Q: The target is a cytoplasmic protein from an Acidobacteriota bacterium, possibly just one domain of it: MKACKALSLIQLVLLWSGAAFTQDPVKVDPQHYKVVLENTSVRVLRISYAPGAKSVMHQHPESIAIPLSDSKVRFHMAGGKSEENSMASESAIYSPAGTHSPENIGAGPVDAILVEFKSPKPGTATLPPARDNLT
The starting design is a 68-residue minibinder: SFINKVFKELKKKLPSSNPEEAYEQAQELVDEYEEKYGGKLSEREVEALKAAAGALAIVLEEKKKKKS

Modelled complex:
């Protein structure tokens, strides 16, 4: 007699579909994304990537990143597009909500704090974009 | 920018190893700098600075444990 799986085919399909579209980096890539502080307004992550490390595709809400080290990151996005950014320590970098798969293409580690905003409010589009004018 | 200036001062005067104290200290620093320089941070920017201060306190405490 063959042993039946604990999960039905329908349950497996639903789990697969949900994970593919709204994946939380803390759940899908916990070695690189750890929660360090959380309240009703924000979730704060510590981000750590060794040189050459990659993540899987995951989603962030609107956020502000604060690098703790200088690094260079390639962000892979849907449609096969990618962007390379140099991340300077002691800067604050605003990011709109988005989905990407980061890759550390630098020689040193990525080490950063990410402040994710939990509550979309009317007027969140008026939040000024983070720029290197912060330097 | 004003947020980055406040954050640099936060790093200089902190860190407290207590995240709750760091969180409150960040609010005090924001109030001080808004008054001194006449700038204003949005509610989201203030919350981000306060959360970053708490997270920094945690990170610094972790570094102390790794040095042992």
């Amino acid at each position: 007699m063959k042993a039946c799986k604990a999960l039905s085919l329908i349950q497996l399909v639903l789990l697969w579909s949900g994970a593919a579209f709204t994946q939380d980096p803390v759940k899908v890539d916990p070695q690189h994304y750890k929660v360090v502080l959380e309240n009703t307004s924000v979730r704060v992550l510590r981000i750590s990537y060794a040189p050459g490390a990659k993540s899987v595709m995951h989603q962030h809400p609107e956020s502000i990143a604060i690098p703790l080290s200088d690094s260079k990151v390639r962000f892979h996005m849907a449609g096969g597009k990618s962007e390379e950014n140099s991340m300077a320590s002691e800067s604050a970098i605003y990011s709109p909500a988005g989905t990407h798969s980061p890759e550390n293409i630098g020689a040193g580690p990525v080490d950063a704090i990410l402040v994710e905003f939990k509550s979309p409010k009317p007027g969140t589009a008026t939040l000024p974009p983070a720029r290197d004018n912060l330097t | 920018s004003f947020i980055n200036k406040v954050f640099k001062e936060l790093k200089k005067k902190l860190p407290s190893s207590n995240p709750e104290e760091a969180y409150e200290q960040a609010q005090e620093l924001v109030d001080e700098y808004e008054e001194k320089y006449g700038g204003k941070l949005s509610e989201r920017e203030v919350e981000a600075l306060k959360a970053a201060a708490g997270a920094l306190a945690i990170v610094l405490e972790e570094k102390k444990k790794k040095k042992s």
How does it sit on the target?

A: Every structure and binding outcome here is a computed prediction, not a measurement. The binder's third helix lies across the target's strands, with Ala51 on target Val115, Ala55 on target Val36, Val44 and Ile113, Ile58 on target Val36 and Leu37, and Val59 on target Arg46. Binder Arg44 forms a salt bridge with target Glu62, leans on Phe117 and hydrogen-bonds to the Ser119 backbone. Binder Glu47 hydrogen-bonds to target Asn39, and Phe7, in the first helix, rests on target Ile66.

Q: Do Phe7→Tyr and Glu62→Phe in the binder strengthen its binding?

A: No, predicted binding is probably weaker, so the starting design remains the running best. Tyr7 keeps target Ile66 and adds Glu90, while binder position 62, in the third helix, only grazes target Arg46 either way. These contacts don't explain a decline.

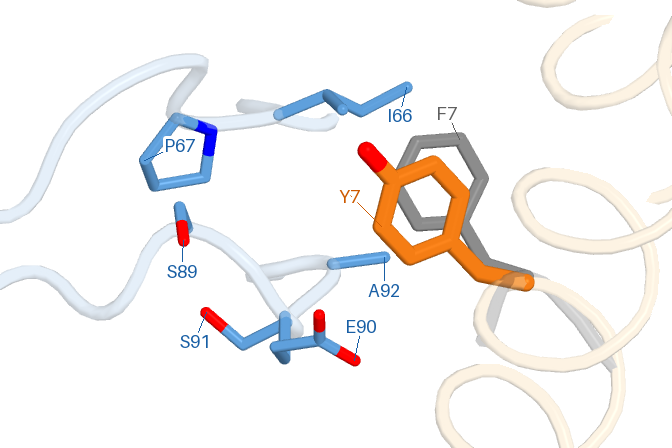
Phe7→Tyr, with the old binder laid onto the new pose, shows the old side chain in gray, the new in orange, and target residues including Ile66 and Glu90 in blue. Each close-up shows one of several predicted models, with close polar atoms joined by dashes; the description keeps to bonds found in a majority of the models.

Q: How would Ser42→Asp and Ala48→Val change the interaction?

A: They would be expected to weaken it. Loop position 42 stays marginal. In the third helix, Val48 presses on target Ile64 and Phe117, which alanine only brushes, but the pose shifts and binder Val59 loses target Arg46. The branched side chain may be too bulky here.

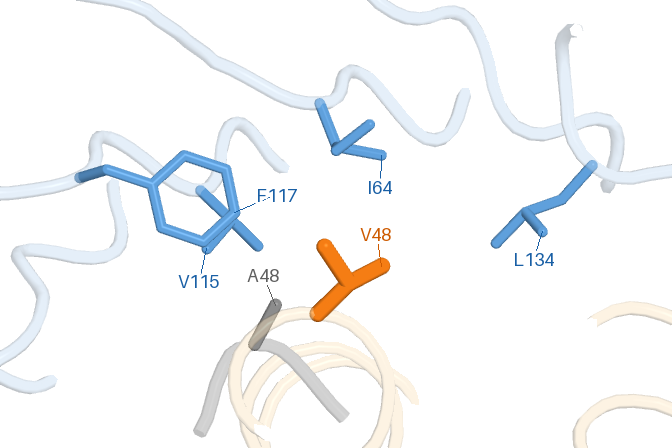
Ala48→Val is shown beside target Ile64, Val115 and Phe117.

Q: Were the binder to carry Lys8→Gln and Arg44→Glu, how would it fare?

A: Likely worse than the running best. Gln8, in the first helix, gains a hydrogen bond to the backbone of target Glu90. In a shifted pose, Glu44 pairs with target Lys121 but sits close to Glu62, the arginine's former partner. Replacing attraction with repulsion plausibly outweighs the gains.

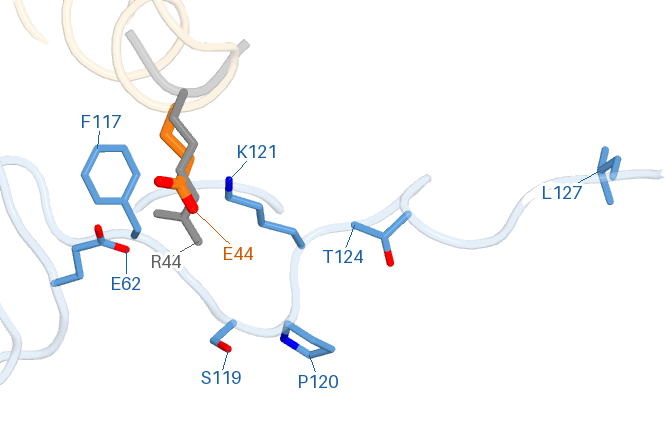
Arg44→Glu is shown with target Glu62, Phe117 and Lys121.

Q: Do Phe7→His, Tyr23→Phe and Arg44→Ile make this a better binder?

A: No, it is predicted to be a far worse one. Beforehand, Phe7 covers target Ile66, Arg44 pairs with target Glu62, and Tyr23, in the second helix, skims target Asn39. The variant cannot be placed reliably, so its contacts offer no explanation.

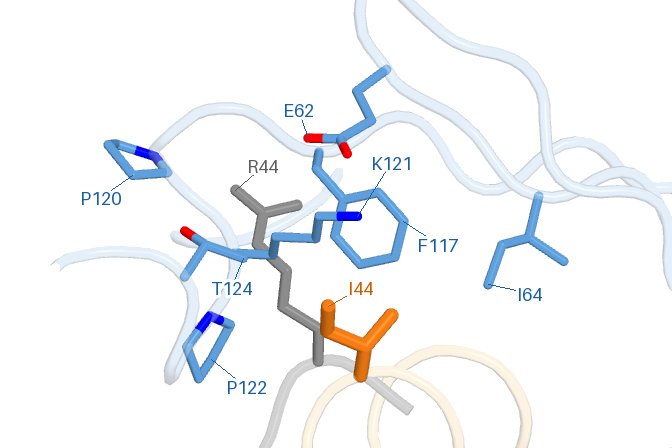
Arg44→Ile appears with target Glu62, Ile64 and Phe117.

Q: Do Ala48→Ser and Ala52→Met strengthen binding?

A: No, modelled binding gets weaker. In the third helix, Met52 turns a faint touch on target Ile66 into real contact, while Ser48 stays loosely against target Ile64 and Phe117. A hydroxyl may suit that greasy patch poorly, or methionine may crowd it.

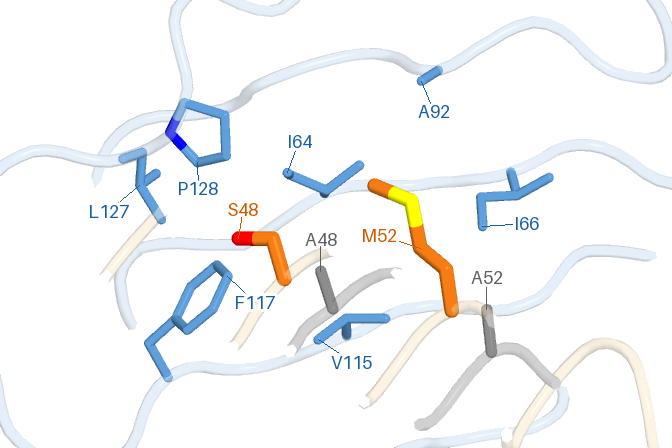
Ala48→Ser and Ala52→Met are drawn with target Ile64, Ile66 and Phe117.

Q: How would Arg44→Ile, Gly54→Asp and Val59→Ala affect the interaction?

A: They are predicted to weaken it. Ile44 keeps target Phe117 but loses the salt bridge and hydrogen bond, Asp54 sets a charge against hydrophobic target Leu37, and Ala59 scarcely reaches target Arg46. The binder moves, its first helix gaining contact with target Ile64 and Ile66 while its Ile58 leaves target Val36. Any of these third-helix changes could be responsible.

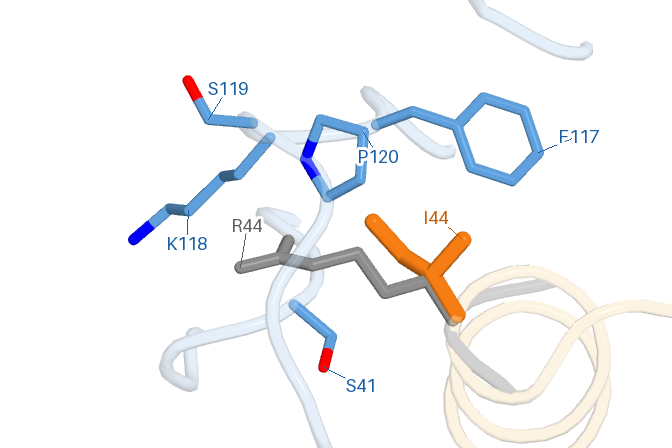
Arg44→Ile is shown near target Phe117 and Ser119, with the old binder laid onto the new pose.

Q: With Ser1→Met, Ile3→Leu and Glu45→Ile, how would the binder fare?

A: Likely on par with the running best, so the changes aren't kept. Binder positions 1 and 3 have no lasting target contact before or after. The pose shifts, third-helix Ile45 meets target Phe117, and binder Lys63 pairs with target Asp111, with no evident benefit.

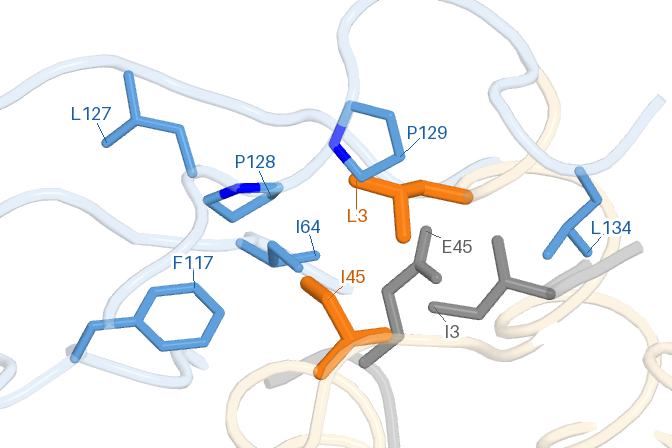
Glu45→Ile and Ile3→Leu appear with target Ile64, Phe117 and Leu127.

Q: Do Ile3→Phe and Lys11→Arg make it a better binder?

A: Yes, in the prediction they do, and both are carried forward. Phe3 reaches target Ile64 and Ala92, where isoleucine has no steady partner. Lys11 only grazes target Glu90, whereas Arg11 hydrogen-bonds to the backbone of target Pro67 and Ser89. The larger ring and arginine's several hydrogen-bond donors may both help anchor the first helix.

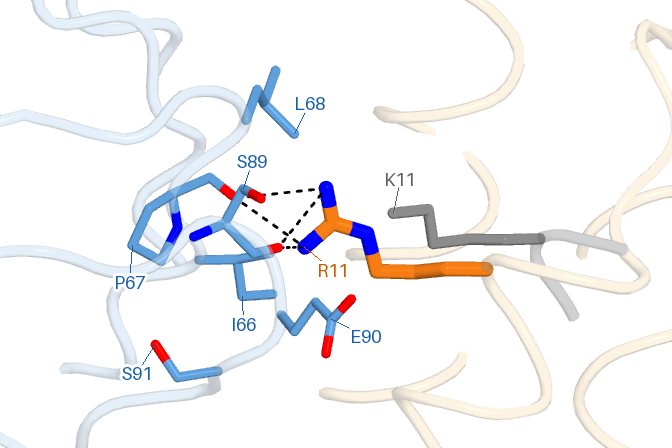
Lys11→Arg is shown with target Pro67, Ser89 and Glu90.

Q: Do Ala51→Ile and Val59→Trp strengthen the binding of this new running best?

A: No, predicted binding gets far weaker, and no dependable pose emerges. Ala51 lies lightly against target Leu37, Val42 and Val44, and Val59 meets target Arg46. Such large replacements might keep the third helix from seating.

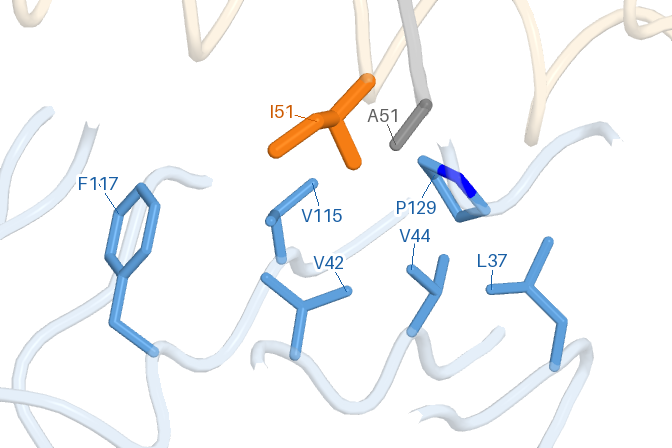
Ala51→Ile is drawn among target Leu37, Val42, Val44 and Val115.

Q: How would Arg11→Phe and Leu56→Arg change the interaction?

A: They would be expected to weaken it greatly. Phe11 rests on target Ile66 but cannot make arginine's hydrogen bonds. Position 56, in the third helix, trades hydrophobic contact with target Ile113 for a salt bridge with Glu90. The pose shifts, and binder Asn4 loses its hydrogen bond to the backbone of target Ala92. The new contacts seem poor compensation.

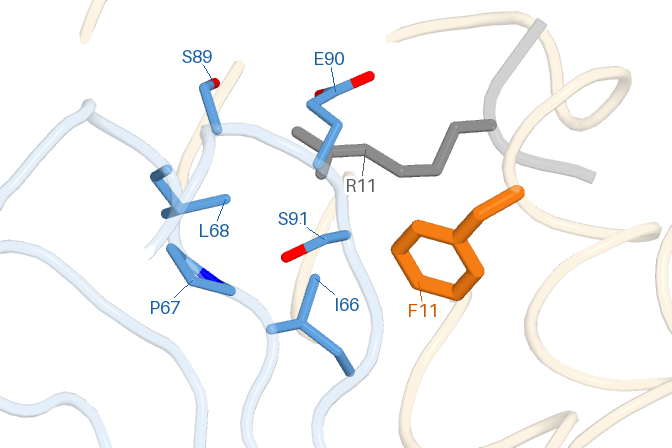
Arg11→Phe appears beside target Ile66, Pro67 and Ser89.

Q: Were the binder to carry Arg11→Ile and Val59→Ala, how would it compare?

A: Likely far worse than the running best. Ile11 touches target Glu90 without arginine's backbone bonds, and the shorter Ala59 falls away from target Arg46. Binder Phe3 and Asn4 both lose target Ala92, suggesting that the first helix loosens.

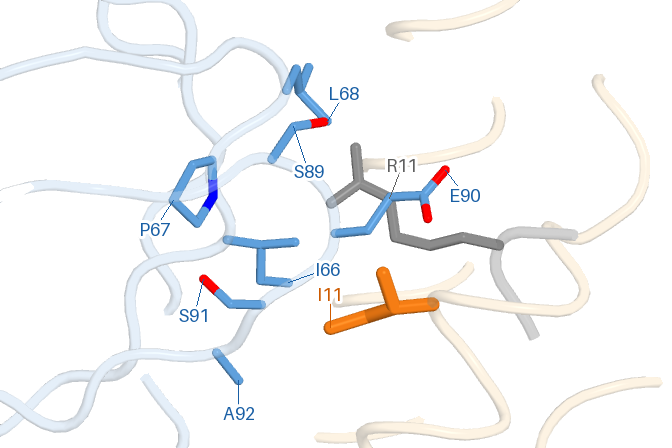
Arg11→Ile is shown with target Pro67, Ser89 and Glu90.

Q: Do Arg44→Tyr and Glu47→Arg improve the binder?

A: No, it is computed to be far worse. Tyrosine cannot reproduce Arg44's salt bridge with target Glu62, and binder position 47, previously against target Ser41, reverses its charge. Either could matter, but the pose is too uncertain to tell.

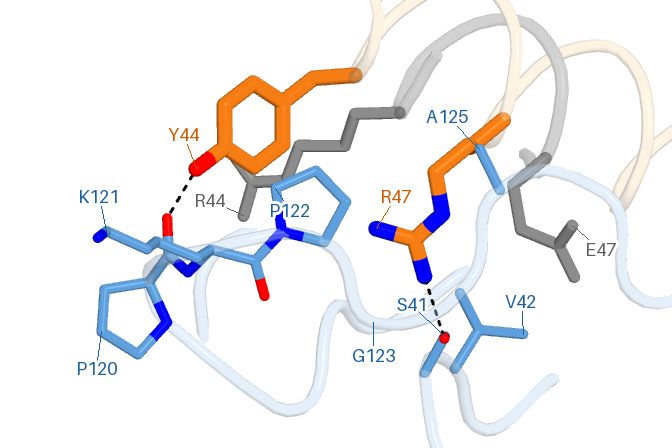
Arg44→Tyr and Glu47→Arg are drawn with target Ser41, Pro120 and Lys121.

Q: Do Phe3→Tyr and Arg44→Gln strengthen binding?

A: No, binding is predicted to weaken. In a shifted pose, Tyr3 keeps target Ile64 and exchanges Ala92 for Phe117. Gln44 hydrogen-bonds to the backbone of target Ser41 and Lys118, but a neutral amide forms no salt bridge with Glu62, which may be the greater loss.

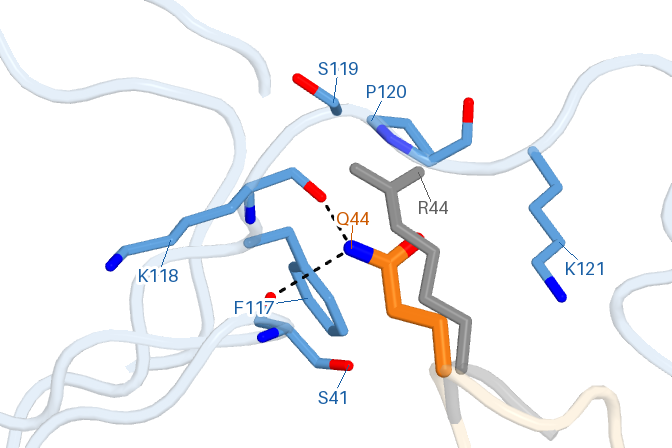
Arg44→Gln is shown with target Ser41, Phe117 and Lys118, with the old binder laid onto the new pose.

Q: What would Lys50→Ile and Val59→Met do to the interaction?

A: They are predicted to strengthen it greatly, and both join the running best. In the third helix, Ile50 finds target Leu127, where lysine has no stable contact. Met59 stays on target Arg46, perhaps fitting better through its length and flexibility. The pose also shifts: binder Phe3 moves from target Ile64 to Ile66 and Ser91, binder Asn4 switches its backbone partner from target Ala92 to Glu90, and binder Arg11 releases target Pro67. Neither change can take the credit alone.

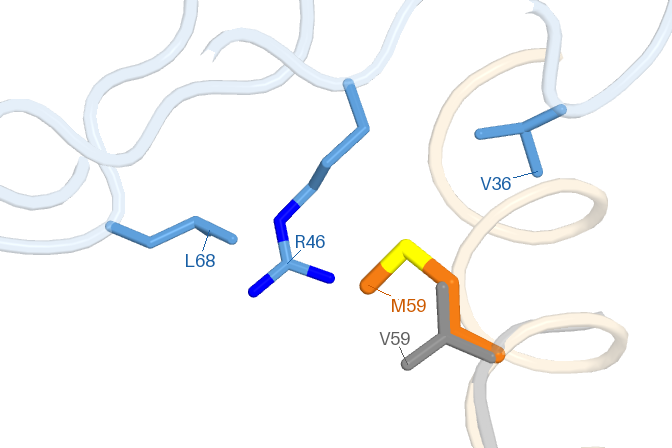
Val59→Met is shown with target Val36, Arg46 and Leu68, with the old binder laid onto the new pose.

Q: How would a binder carrying Phe3→Trp and Ala48→Ser fare?

A: Likely far worse than the running best, with no trustworthy pose. Phe3 nestles against target Ile66, Ser91 and Ala92, and Ala48 now sits on target Ile64 and Val115. Tryptophan may be too large, or serine too polar, for those sites.

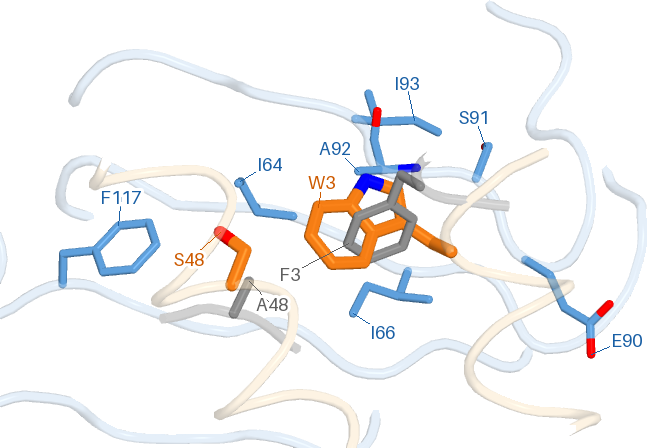
Phe3→Trp and Ala48→Ser appear with target Ile64, Ile66 and Ala92, with the variant laid onto the earlier design's pose.

Q: Do Gln27→Trp and Glu45→Leu make it a better binder?

A: No, a far worse one is predicted. Second-helix position 27 goes from brushing target Leu127 to lying on Arg131, while position 45 still only skims target Ile64 and Ala92. Binder Ala55 gains target Leu37, but binder Phe3, Glu43 and Glu47 lose target Ser91, Pro122 and Gly123, respectively. The harm may therefore be indirect.

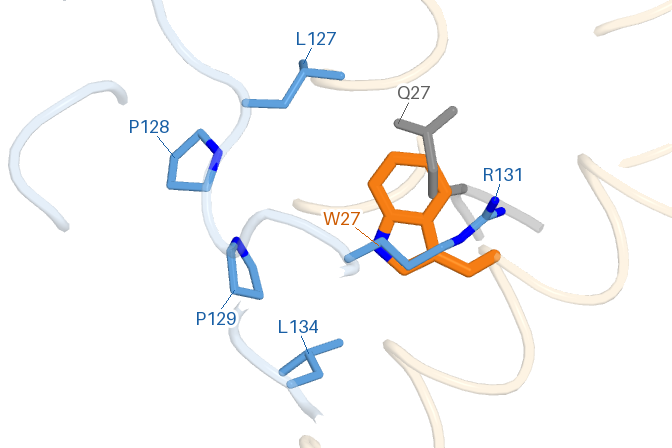
Gln27→Trp is drawn beside target Leu127 and Arg131.

Q: Do Asn4→Ser, Tyr23→Met and Val30→Ile strengthen binding?

A: Yes, modelled binding strengthens, and all three are kept. Ser4 preserves the hydrogen bond to the backbone of target Glu90. In the second helix, Met23 remains at the fringe of target Leu37 and Asn39, and position 30 still has no steady target partner. Binder Ile50 even loses target Leu127, so the contacts don't account for the gain.

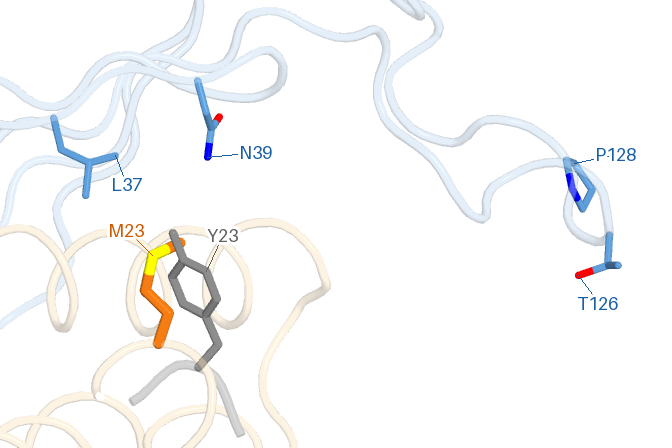
Tyr23→Met is shown near target Leu37 and Asn39.

Q: How would Gln27→Glu, Arg44→Lys and Lys63→Glu change the interaction?

A: They likely wouldn't change it, and the running best stands. Lys44 retains target Phe117 and the Glu62 salt bridge, though not the Ser119 hydrogen bond. The other two positions start without steady contacts; Glu27 now nears the like-charged target Asp132, and Glu63 grazes target Arg46. Keeping a positive charge at binder position 44 may be what makes this tolerable.

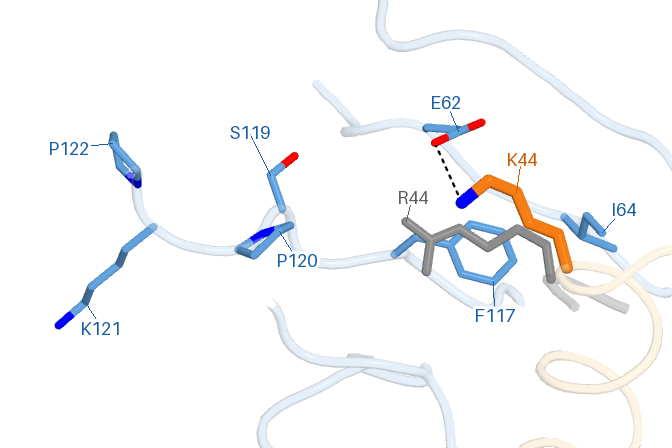
Arg44→Lys appears with target Glu62, Phe117 and Ser119.

Q: Which design is best overall?

A: The one carrying Ile3→Phe, Asn4→Ser, Lys11→Arg, Tyr23→Met, Val30→Ile, Lys50→Ile and Val59→Met. It is predicted to bind far better than the starting design, with a confidently modelled interface. Its sequence is: SFFSKVFKELRKKLPSSNPEEAMEQAQELIDEYEEKYGGKLSEREVEALIAAAGALAIMLEEKKKKKS

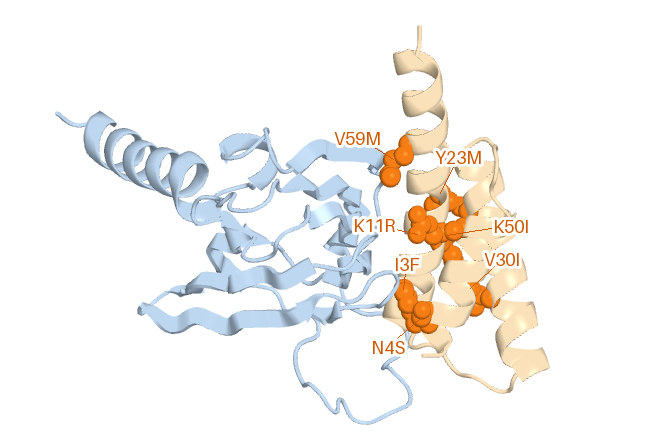
The whole final complex shows the target in pale blue, the binder in pale orange, and side chains that differ from the start as orange spheres.

Q: What does this target want from a binder?

A: The predictions favor a hydrophobic helix face across the target's strands. Small alanines at binder positions 48, 51 and 55 lie against target Ile64, Val115, Val36 and Val44, while the binder's longer Leu56, Ile58 and Met59 cover target Ile113, Val36, Leu37 and Arg46. They also favor a positive side chain at binder position 44, arginine or apparently lysine, beside target Glu62 and Phe117. On the first helix, they favor phenylalanines at 3 and 7 around target Ile66, with Ser4 bonding to the backbone of target Glu90, and binder Lys8 and Arg11 meeting that same glutamate, the arginine through a salt bridge.

Designs fare worse in the predictions when they lose the positive charge at 44, make 11 hydrophobic, enlarge 48 or 51, add charge at 54 or 56, swap the rings at 3 or 7, or put alanine or tryptophan at 59. Every trial combines changes, so each of these preferences is an inference.